# An antibody Fv against a HypC-family chaperone

The target is a bacterial HypC/HybG/HupF family hydrogenase formation chaperone.

Target sequence: MCLAIPAKVISVEGKLATVELAGTRAQARLDALGEEVRAGDWLLIHTGFAIRRLDPQDAQETLKLFDELFSSLEREDAG

Starting Fv, with each chain numbered sequentially: VH: QVQLQQWGAGLLKPSETLSLTCGVYGESRGLYRYSWVRQPPGKRLEWIGEISRSGSTLYHPSLKSRVTISLDMSKNQFSLNLTSVTAADTAVYFCARGGQLTTFGFDPWGQGTLVTVSS VL: DIQMTQSPSFVSASVGDRVTITCRASQGIGYSLAWYQQKPGKAPKLVIYAASNLQSGVPSRFSGSGSGTEFTLTISSLQPEDFATYYCQHDLDGYSFGQGTKLEIK

Predicted structure:
Amino acid sequence: MCLAIPAKVISVEGKLATVELAGTRAQARLDALGEEVRAGDWLLIHTGFAIRRLDPQDAQETLKLFDELFSSLEREDAG
Amino acid sequence: QVQLQQWGAGLLKPSETLSLTCGVYGESRGLYRYSWVRQPPGKRLEWIGEISRSGSTLYHPSLKSRVTISLDMSKNQFSLNLTSVTAADTAVYFCARGGQLTTFGFDPWGQGTLVTVSS
Amino acid sequence: DIQMTQSPSFVSASVGDRVTITCRASQGIGYSLAWYQQKPGKAPKLVIYAASNLQSGVPSRFSGSGSGTEFTLTISSLQPEDFATYYCQHDLDGYSFGQGTKLEIK
């Protein structure tokens, strides 16, 4: 299953953003967004592309959901 | 709920190595990141560095050459080593927990350890 | 290298007053800002994260606002336990703290 992951924009150069994603630095394409993206924005990233802007609370709630999902999968795998 | 407690020697001579340990209690899950932060007397807080549960580290550029943060997964502890200390390293040192997968502020904090570097 | 500047450095106020503290970033940081309360001899306590979100367990008289380069922390009706030093902190890329604002009883 391919999940869209929240990422924080660190910097932007043209249609390419450097983001913090899952605790690491990565690059994301902005071609699919019709809005200007700036440092400090939150984005949903899917397969290297930003697909939606998030406000910070939505990003935090989404990241908490991912943590719950990963914790649940760890229990099942450890069994 | 989650508590951080820290310990280590608080009195050092110049050129010695500062070594502090922080224990994480009441947390069995989550992809949190853990930081060390210091506060010189009467001055602002200064972030030192962080470590993730995977062992990945990030350090403040001004301290990077002297800082090592380590993780002991079996004890749920992380540590700070700061080499070649001087009087400028005198501060209260705190451990603190950052957010899951990314940072949404530091919460909770350890109780603080005053480290004094004498001349 | 993002510098955080607070104003004022010092506030003298009475119980019941409305107090506003300002924090400015040297470059745009979006909403990547937190506010902390610190009492003497204690660790900082998180009050606001992501510019405007109230941390669990923090009284609703605290609020945060702003984005980009200018942010405010407001206490709507000051209580005796609110006398402390307040710090802002960015978390955009690395972390740095403001110099603090000391809030004292008038």

Every structure and every effect on binding described here comes from computation rather than experiment.

## Scattered polar contacts

The first step combines heavy-chain R33N with light-chain Y31L/Y49A. In the starting template, R33 forms a salt bridge with target E20, Y31 rests on target P56, and Y49 hydrogen-bonds to target Q60. The variant is thought to be less able to bind and is dropped. It has no reliable bound model, so the loss of polar partners is only a plausible cause.

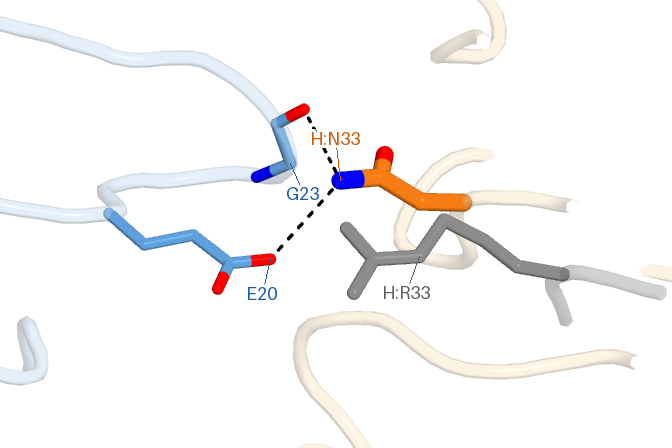
Heavy-chain R33N, with the old side chain gray, the new one orange, and target E20 and G23 blue. The close-ups each come from a single predicted structure, whose polar contacts are dashed; only those that persist from model to model count as bonds in the text.

Light-chain N53I/L92F/D93F comes next. N53 grazes target Q57, L92 touches target A39 and makes a backbone hydrogen bond to target K8, and D93 lies against target I10 while pairing with target R25. If these mutations are made, binding is likely to be poorer, so the template stands. The placement is uncertain, but phenylalanine cannot replace a salt bridge.

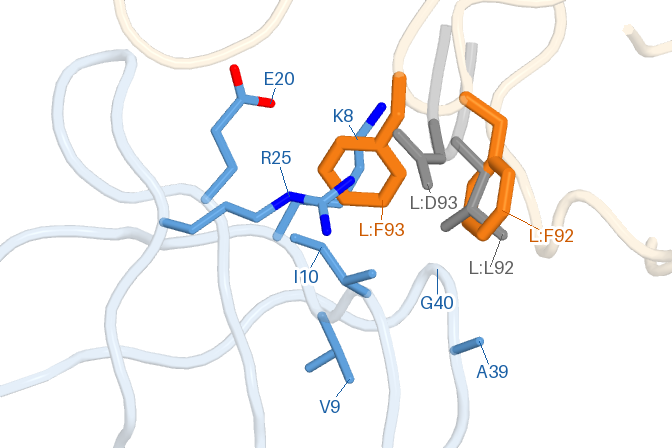
Light-chain L92F/D93F beside target K8, I10, R25 and A39.

## CDR-H3 and its neighbours

Heavy-chain Q100W replaces a glutamine hydrogen-bonded to target D67. This sequence is predicted to bind more tightly and becomes the template. Tryptophan keeps a hydrogen bond to D67 and spreads over target I5, F66 and F70, suggesting that this patch rewards nonpolar cover. Elsewhere, light-chain D91 gains a salt bridge with target K8.

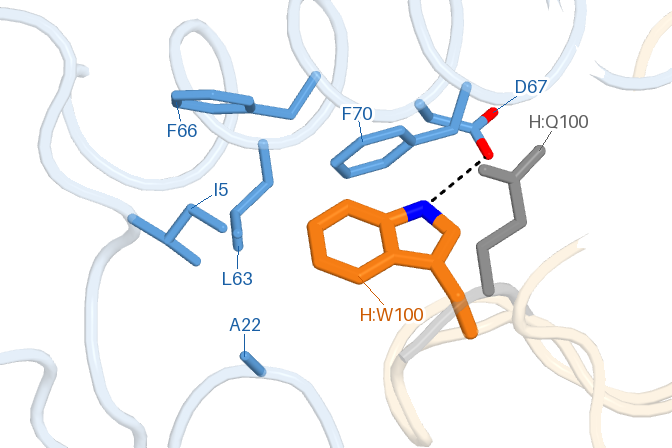
Heavy-chain Q100W near target I5, F66, D67 and F70, with the old binder laid onto the new pose.

Heavy-chain R33K/F104W is paired with light-chain Y49S. R33 engages target E20 and the G23 backbone, F104 lies on target L63 and D67, and Y49 now only brushes target K64. The variant is thought to be far less able to bind and is discarded. With no dependable pose, the three effects cannot be separated.

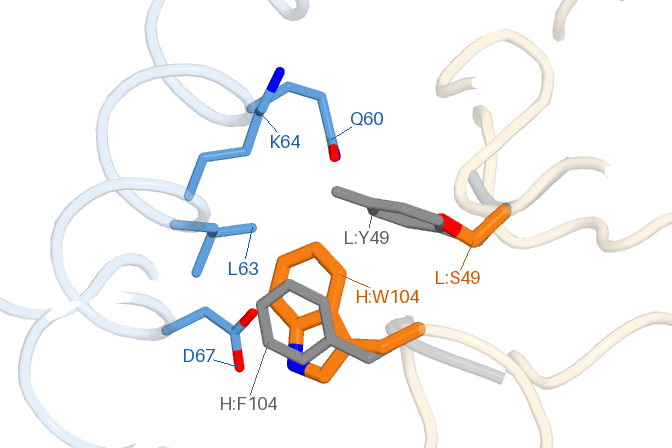
Heavy-chain F104W and light-chain Y49S, laid onto the template's pose, near target Q60, L63, K64 and D67.

Heavy-chain R29F/T102E accompanies light-chain L92F. R29 touches target D77, T102 hydrogen-bonds to target K8 and E20, and L92 meets target A39. With these mutations, binding is likely to be much poorer, and the template stays. Glutamate might repel target E20, though no trustworthy model is available to show it.

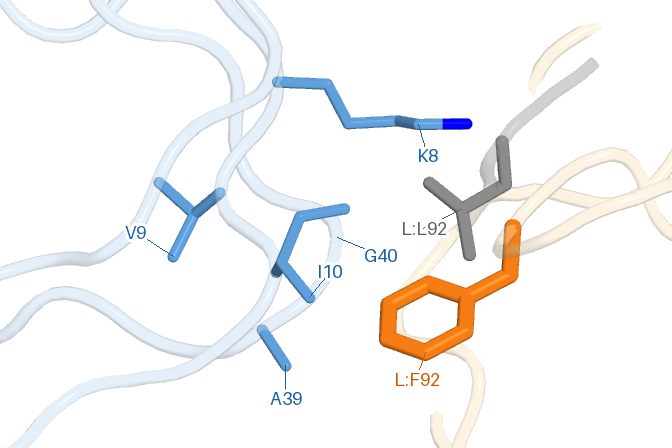
Light-chain L92F beside target K8, I10 and A39.

## CDR-L1 and the surface around target W42

Light-chain Y31F removes the hydroxyl from a ring that touches only target P56. The sequence is predicted to bind more tightly and is carried forward. The ring now nestles among target W42, P56, A59, Q60 and L63, although heavy-chain W100 loses its hydrogen bond to target D67. A hydroxyl is costly to bury without a partner, so its removal probably lets the ring settle into this largely nonpolar site.

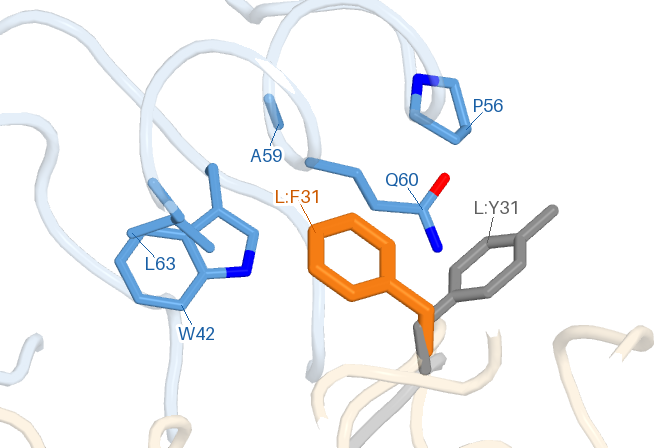
Light-chain Y31F among target W42, P56, A59, Q60 and L63.

Light-chain S32E alters the adjacent serine, which skims target K8 and G40. The variant is thought to be less able to bind and is not kept. Glutamate gains a salt bridge to target K8 and a hydrogen bond to target W42, but heavy-chain contacts with target A22, L63 and A78 disappear. The new bonds may not repay those losses and the cost of stripping water from a charge.

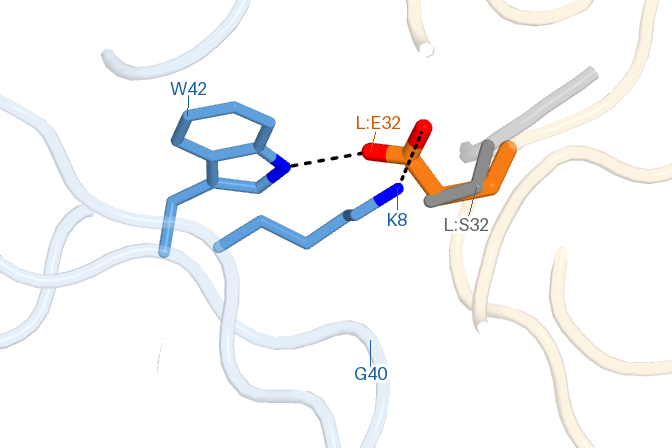
Light-chain S32E beside target K8, G40 and W42.

## CDR-H3 along the target helix

Heavy-chain G99K/L101F/T103P reworks the loop. G99 has no lasting contact, L101 touches target A22 and W42, and T103 touches target W42 and L63. If these mutations are made, binding is likely to be better, and all three enter the template. K99 forms a salt bridge with target D67, F101 covers target L63, F66 and F70, and P103 keeps the threonine's partners. Charge pairing, aromatic packing and a stiffer loop could each contribute.

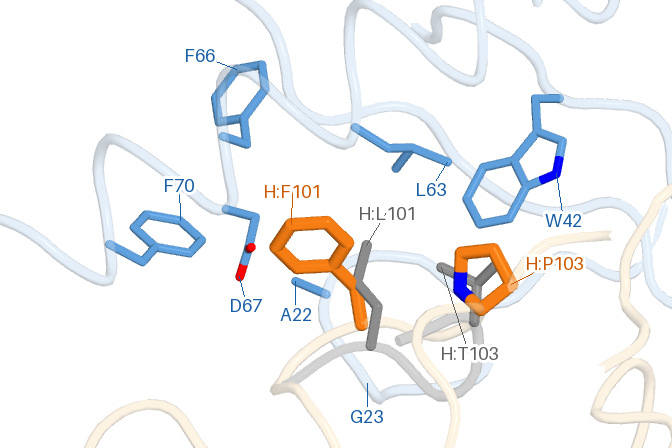
Heavy-chain L101F/T103P near target A22, W42, L63, F66 and F70.

Heavy-chain T102G removes a side chain hydrogen-bonded to target K8. The sequence is predicted to bind about as tightly, so threonine stays. Glycine scarcely reaches target W42 and L63, while heavy-chain W100 gains a backbone-to-backbone hydrogen bond with target G23, perhaps offsetting the loss.

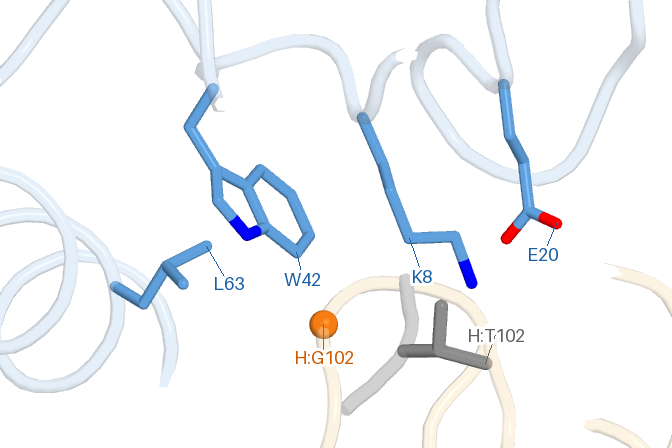
Heavy-chain T102G near target K8, E20, W42 and L63.

Heavy-chain T102V/F104K is combined with light-chain F31Y. T102 bonds to target K8, F104 lies along target L63, K64 and D67, and F31 fills the site beside target W42. The variant is thought to be far less able to bind and is set aside. V102 touches target L63 and D67, K104 finds no stable partner, and Y31 retains only target P56. Lost packing by both rings is a likely cause, consistent with the earlier comparison at light-chain 31.

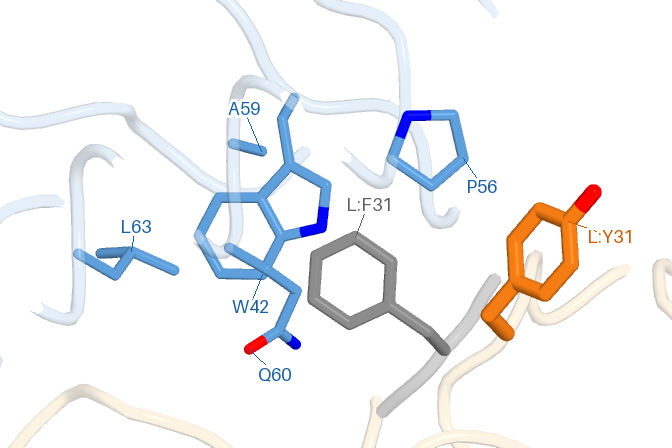
Light-chain F31Y among target W42, P56, A59, Q60 and L63.

## Salt bridges and the packing beside them

Heavy-chain R33H replaces the arginine that holds target E20 and the G23 backbone. If this mutation is made, binding is likely to be far poorer, so arginine remains. No reliable pose emerges, as with the earlier combinations containing asparagine or lysine here. The site may need arginine's reach and branched hydrogen-bonding group as well as its charge.

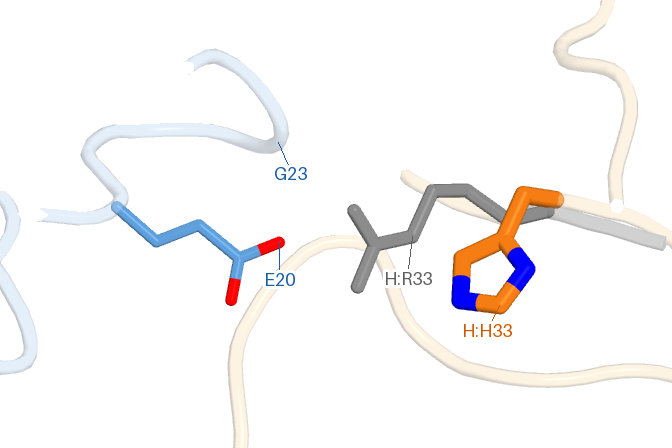
Heavy-chain R33H, laid onto the template's pose, beside target E20 and G23.

Heavy-chain F101L joins light-chain N53S/D93T. F101 covers target L63, F66 and F70, N53 hydrogen-bonds to target Q60 and K64, and D93 pairs with target R25. The sequence is predicted to bind more loosely and is dropped. L101 only grazes the helix, S53 keeps just the Q60 bond, and T93 trades the salt bridge for a hydrogen bond. Any of these diminished contacts could be responsible.

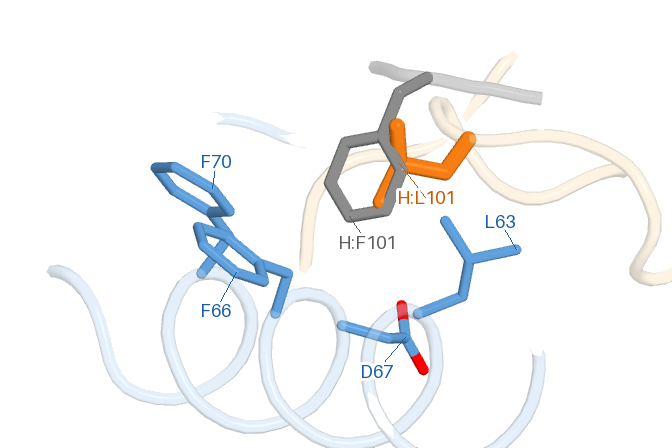
Heavy-chain F101L near target L63, F66, D67 and F70.

Heavy-chain L31F enlarges a CDR-H1 residue that touches target F70 and E74, with a backbone hydrogen bond to the latter. The variant is thought to be about as able to bind, and leucine is retained. F31 keeps only the F70 contact while heavy-chain R29 picks up E74, so the extra bulk seems merely to redistribute contacts.

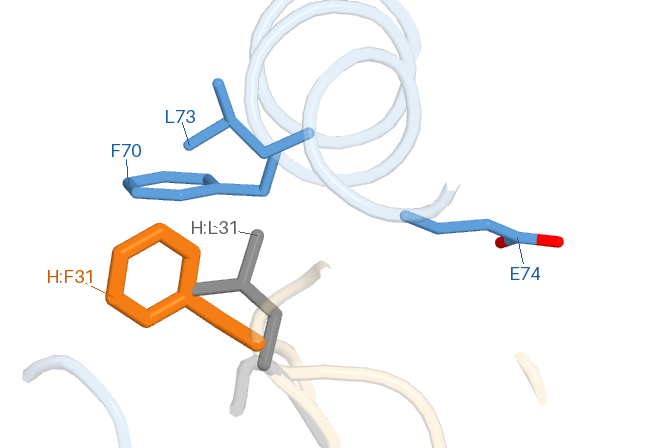
Heavy-chain L31F beside target F70, L73 and E74.

Heavy-chain K99H changes the lysine paired with target D67. With histidine, binding is likely to be far poorer, and the template stands. The variant cannot be placed with confidence. A shorter, mostly neutral side chain would probably forfeit the salt bridge, but earlier templates manage with glycine, so the ring may also fit badly.

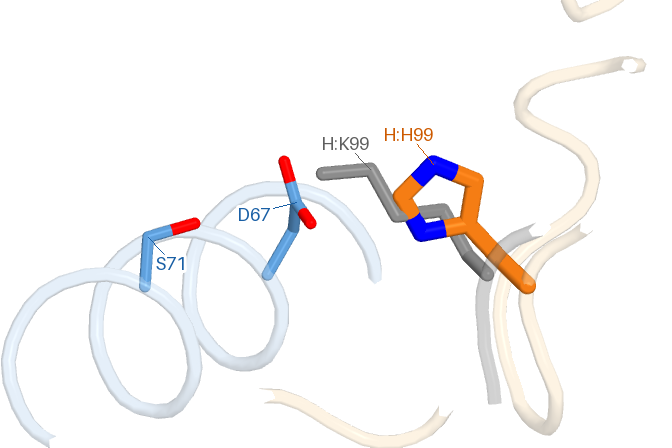
Heavy-chain K99H, laid onto the template's pose, near target D67 and S71.

Heavy-chain K99G/W100I comes with light-chain D93E. K99 pairs with target D67, W100 touches target I5, A22 and F70, and D93 meets target I10 and R25. The sequence is predicted to bind much more loosely and is discarded. Glycine cannot form the D67 salt bridge, but without a credible pose the cause remains unresolved.

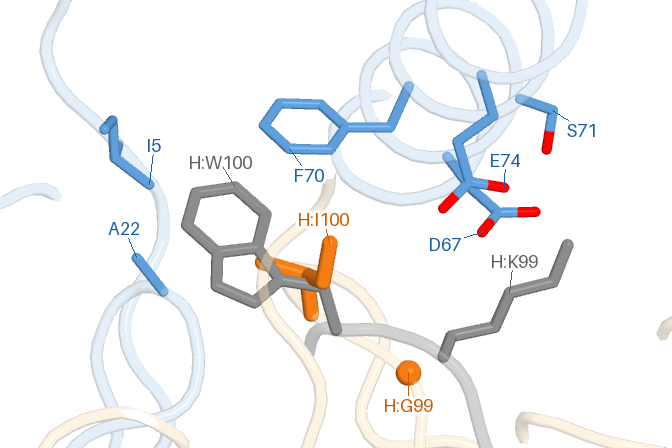
Heavy-chain K99G/W100I near target I5, A22, D67 and F70.

## The hydrophobic centre and its rim

Heavy-chain W100I/T102G is combined with light-chain D91E. W100 lies on target I5, A22 and F70, while T102 and the backbone of D91 hydrogen-bond to target K8. The variant is thought to be better able to bind and becomes the template. I100 touches target A22, G102 brushes target L63, and E91 keeps the backbone bond. Heavy-chain F101 extends to target A22, and heavy-chain L31 gains a backbone hydrogen bond to target D67, though some packing is lost elsewhere. With F101 covering the helix, a slimmer loop may seat better, but no single mutation can be credited.

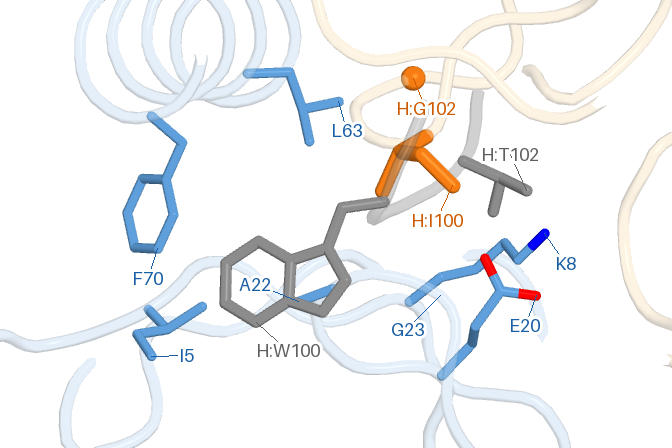
Heavy-chain W100I/T102G near target I5, K8, A22, L63 and F70.

Heavy-chain S28K/F104W accompanies light-chain E91V. S28 has no steady partner, F104 lies on target Q60, L63 and K64, and E91 bonds through its backbone to target K8. If these mutations are made, binding is likely to be far poorer, so none is kept. K28 approaches the like charge of target R75, W104 loses the K64 contact, and V91 preserves the backbone bond. Repulsion, an oversized ring and the removal of an acid near target K8 are all possible causes.

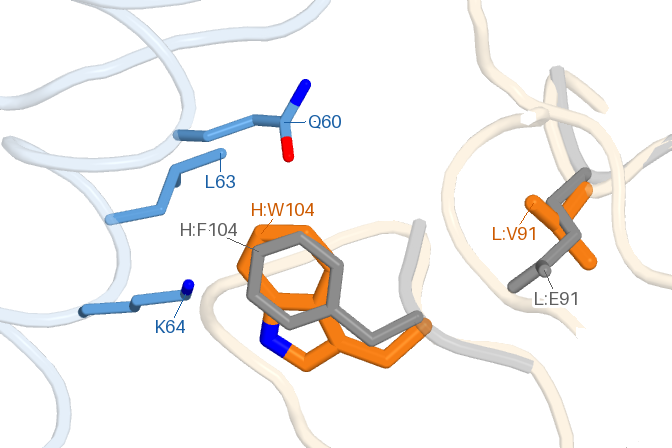
Heavy-chain F104W and light-chain E91V, shown with target Q60, L63 and K64.

Heavy-chain R29K/F101I is paired with light-chain F31N. R29 sits near target R75, F101 spans target A22, L63, F66, D67 and F70, and F31 touches target W42, P56, A59 and Q60. The sequence is predicted to bind more loosely and is not adopted. K29 skims target E74 and I101 keeps the phenylalanine's partners, whereas N31 offers only a hydrogen bond to target W42. Lost light-chain packing is a plausible cause, though it is not isolated here.

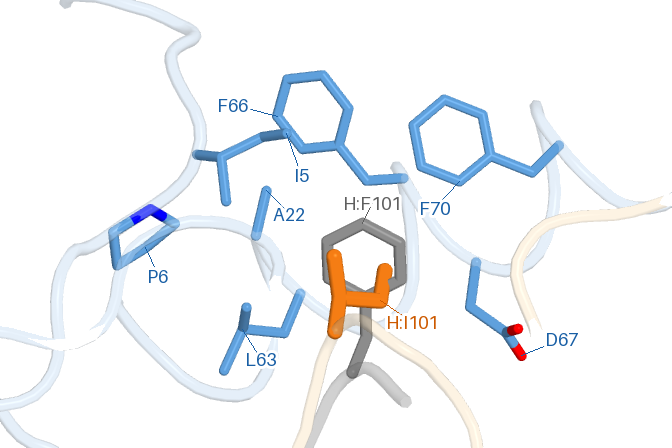
Heavy-chain F101I near target A22, L63, F66, D67 and F70.

## The assembled interface

The best design carries heavy-chain G99K/Q100I/L101F/T102G/T103P and light-chain Y31F/D91E. It has a confidently modelled interface and is predicted to bind far better than the starting Fv.

Final sequence: VH: QVQLQQWGAGLLKPSETLSLTCGVYGESRGLYRYSWVRQPPGKRLEWIGEISRSGSTLYHPSLKSRVTISLDMSKNQFSLNLTSVTAADTAVYFCARGKIFGPFGFDPWGQGTLVTVSS VL: DIQMTQSPSFVSASVGDRVTITCRASQGIGFSLAWYQQKPGKAPKLVIYAASNLQSGVPSRFSGSGSGTEFTLTISSLQPEDFATYYCQHELDGYSFGQGTKLEIK

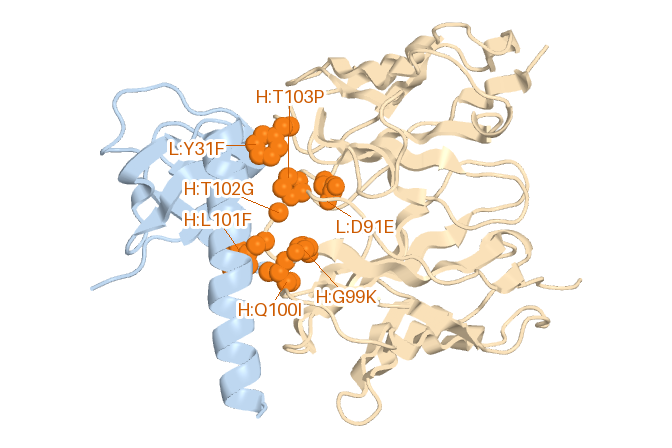
The final complex, with the target pale blue, the binder pale orange, and side chains that differ from the start as orange spheres.

The predictions favor nonpolar cover over target W42 and the helical face bearing L63, F66 and F70. Phenylalanines at light-chain 31 and heavy-chain 101 and 104 supply much of it, although only the first is tested alone. Heavy-chain 100 appears to suit a hydrophobic residue whose best size depends on its neighbours, while glycine at 102 and proline at 103 are accommodated.

Around this centre, the models favor complementary charges: heavy-chain R33 for target E20, heavy-chain K99 for target D67 and, less directly, light-chain D93 for target R25. They disfavor histidine at either of those heavy-chain positions, tyrosine at light-chain 31, and glutamate at light-chain 32 despite its added salt bridge. Replacing heavy-chain F104 or putting phenylalanine at light-chain 92 also looks risky, though that evidence comes only from combined mutations.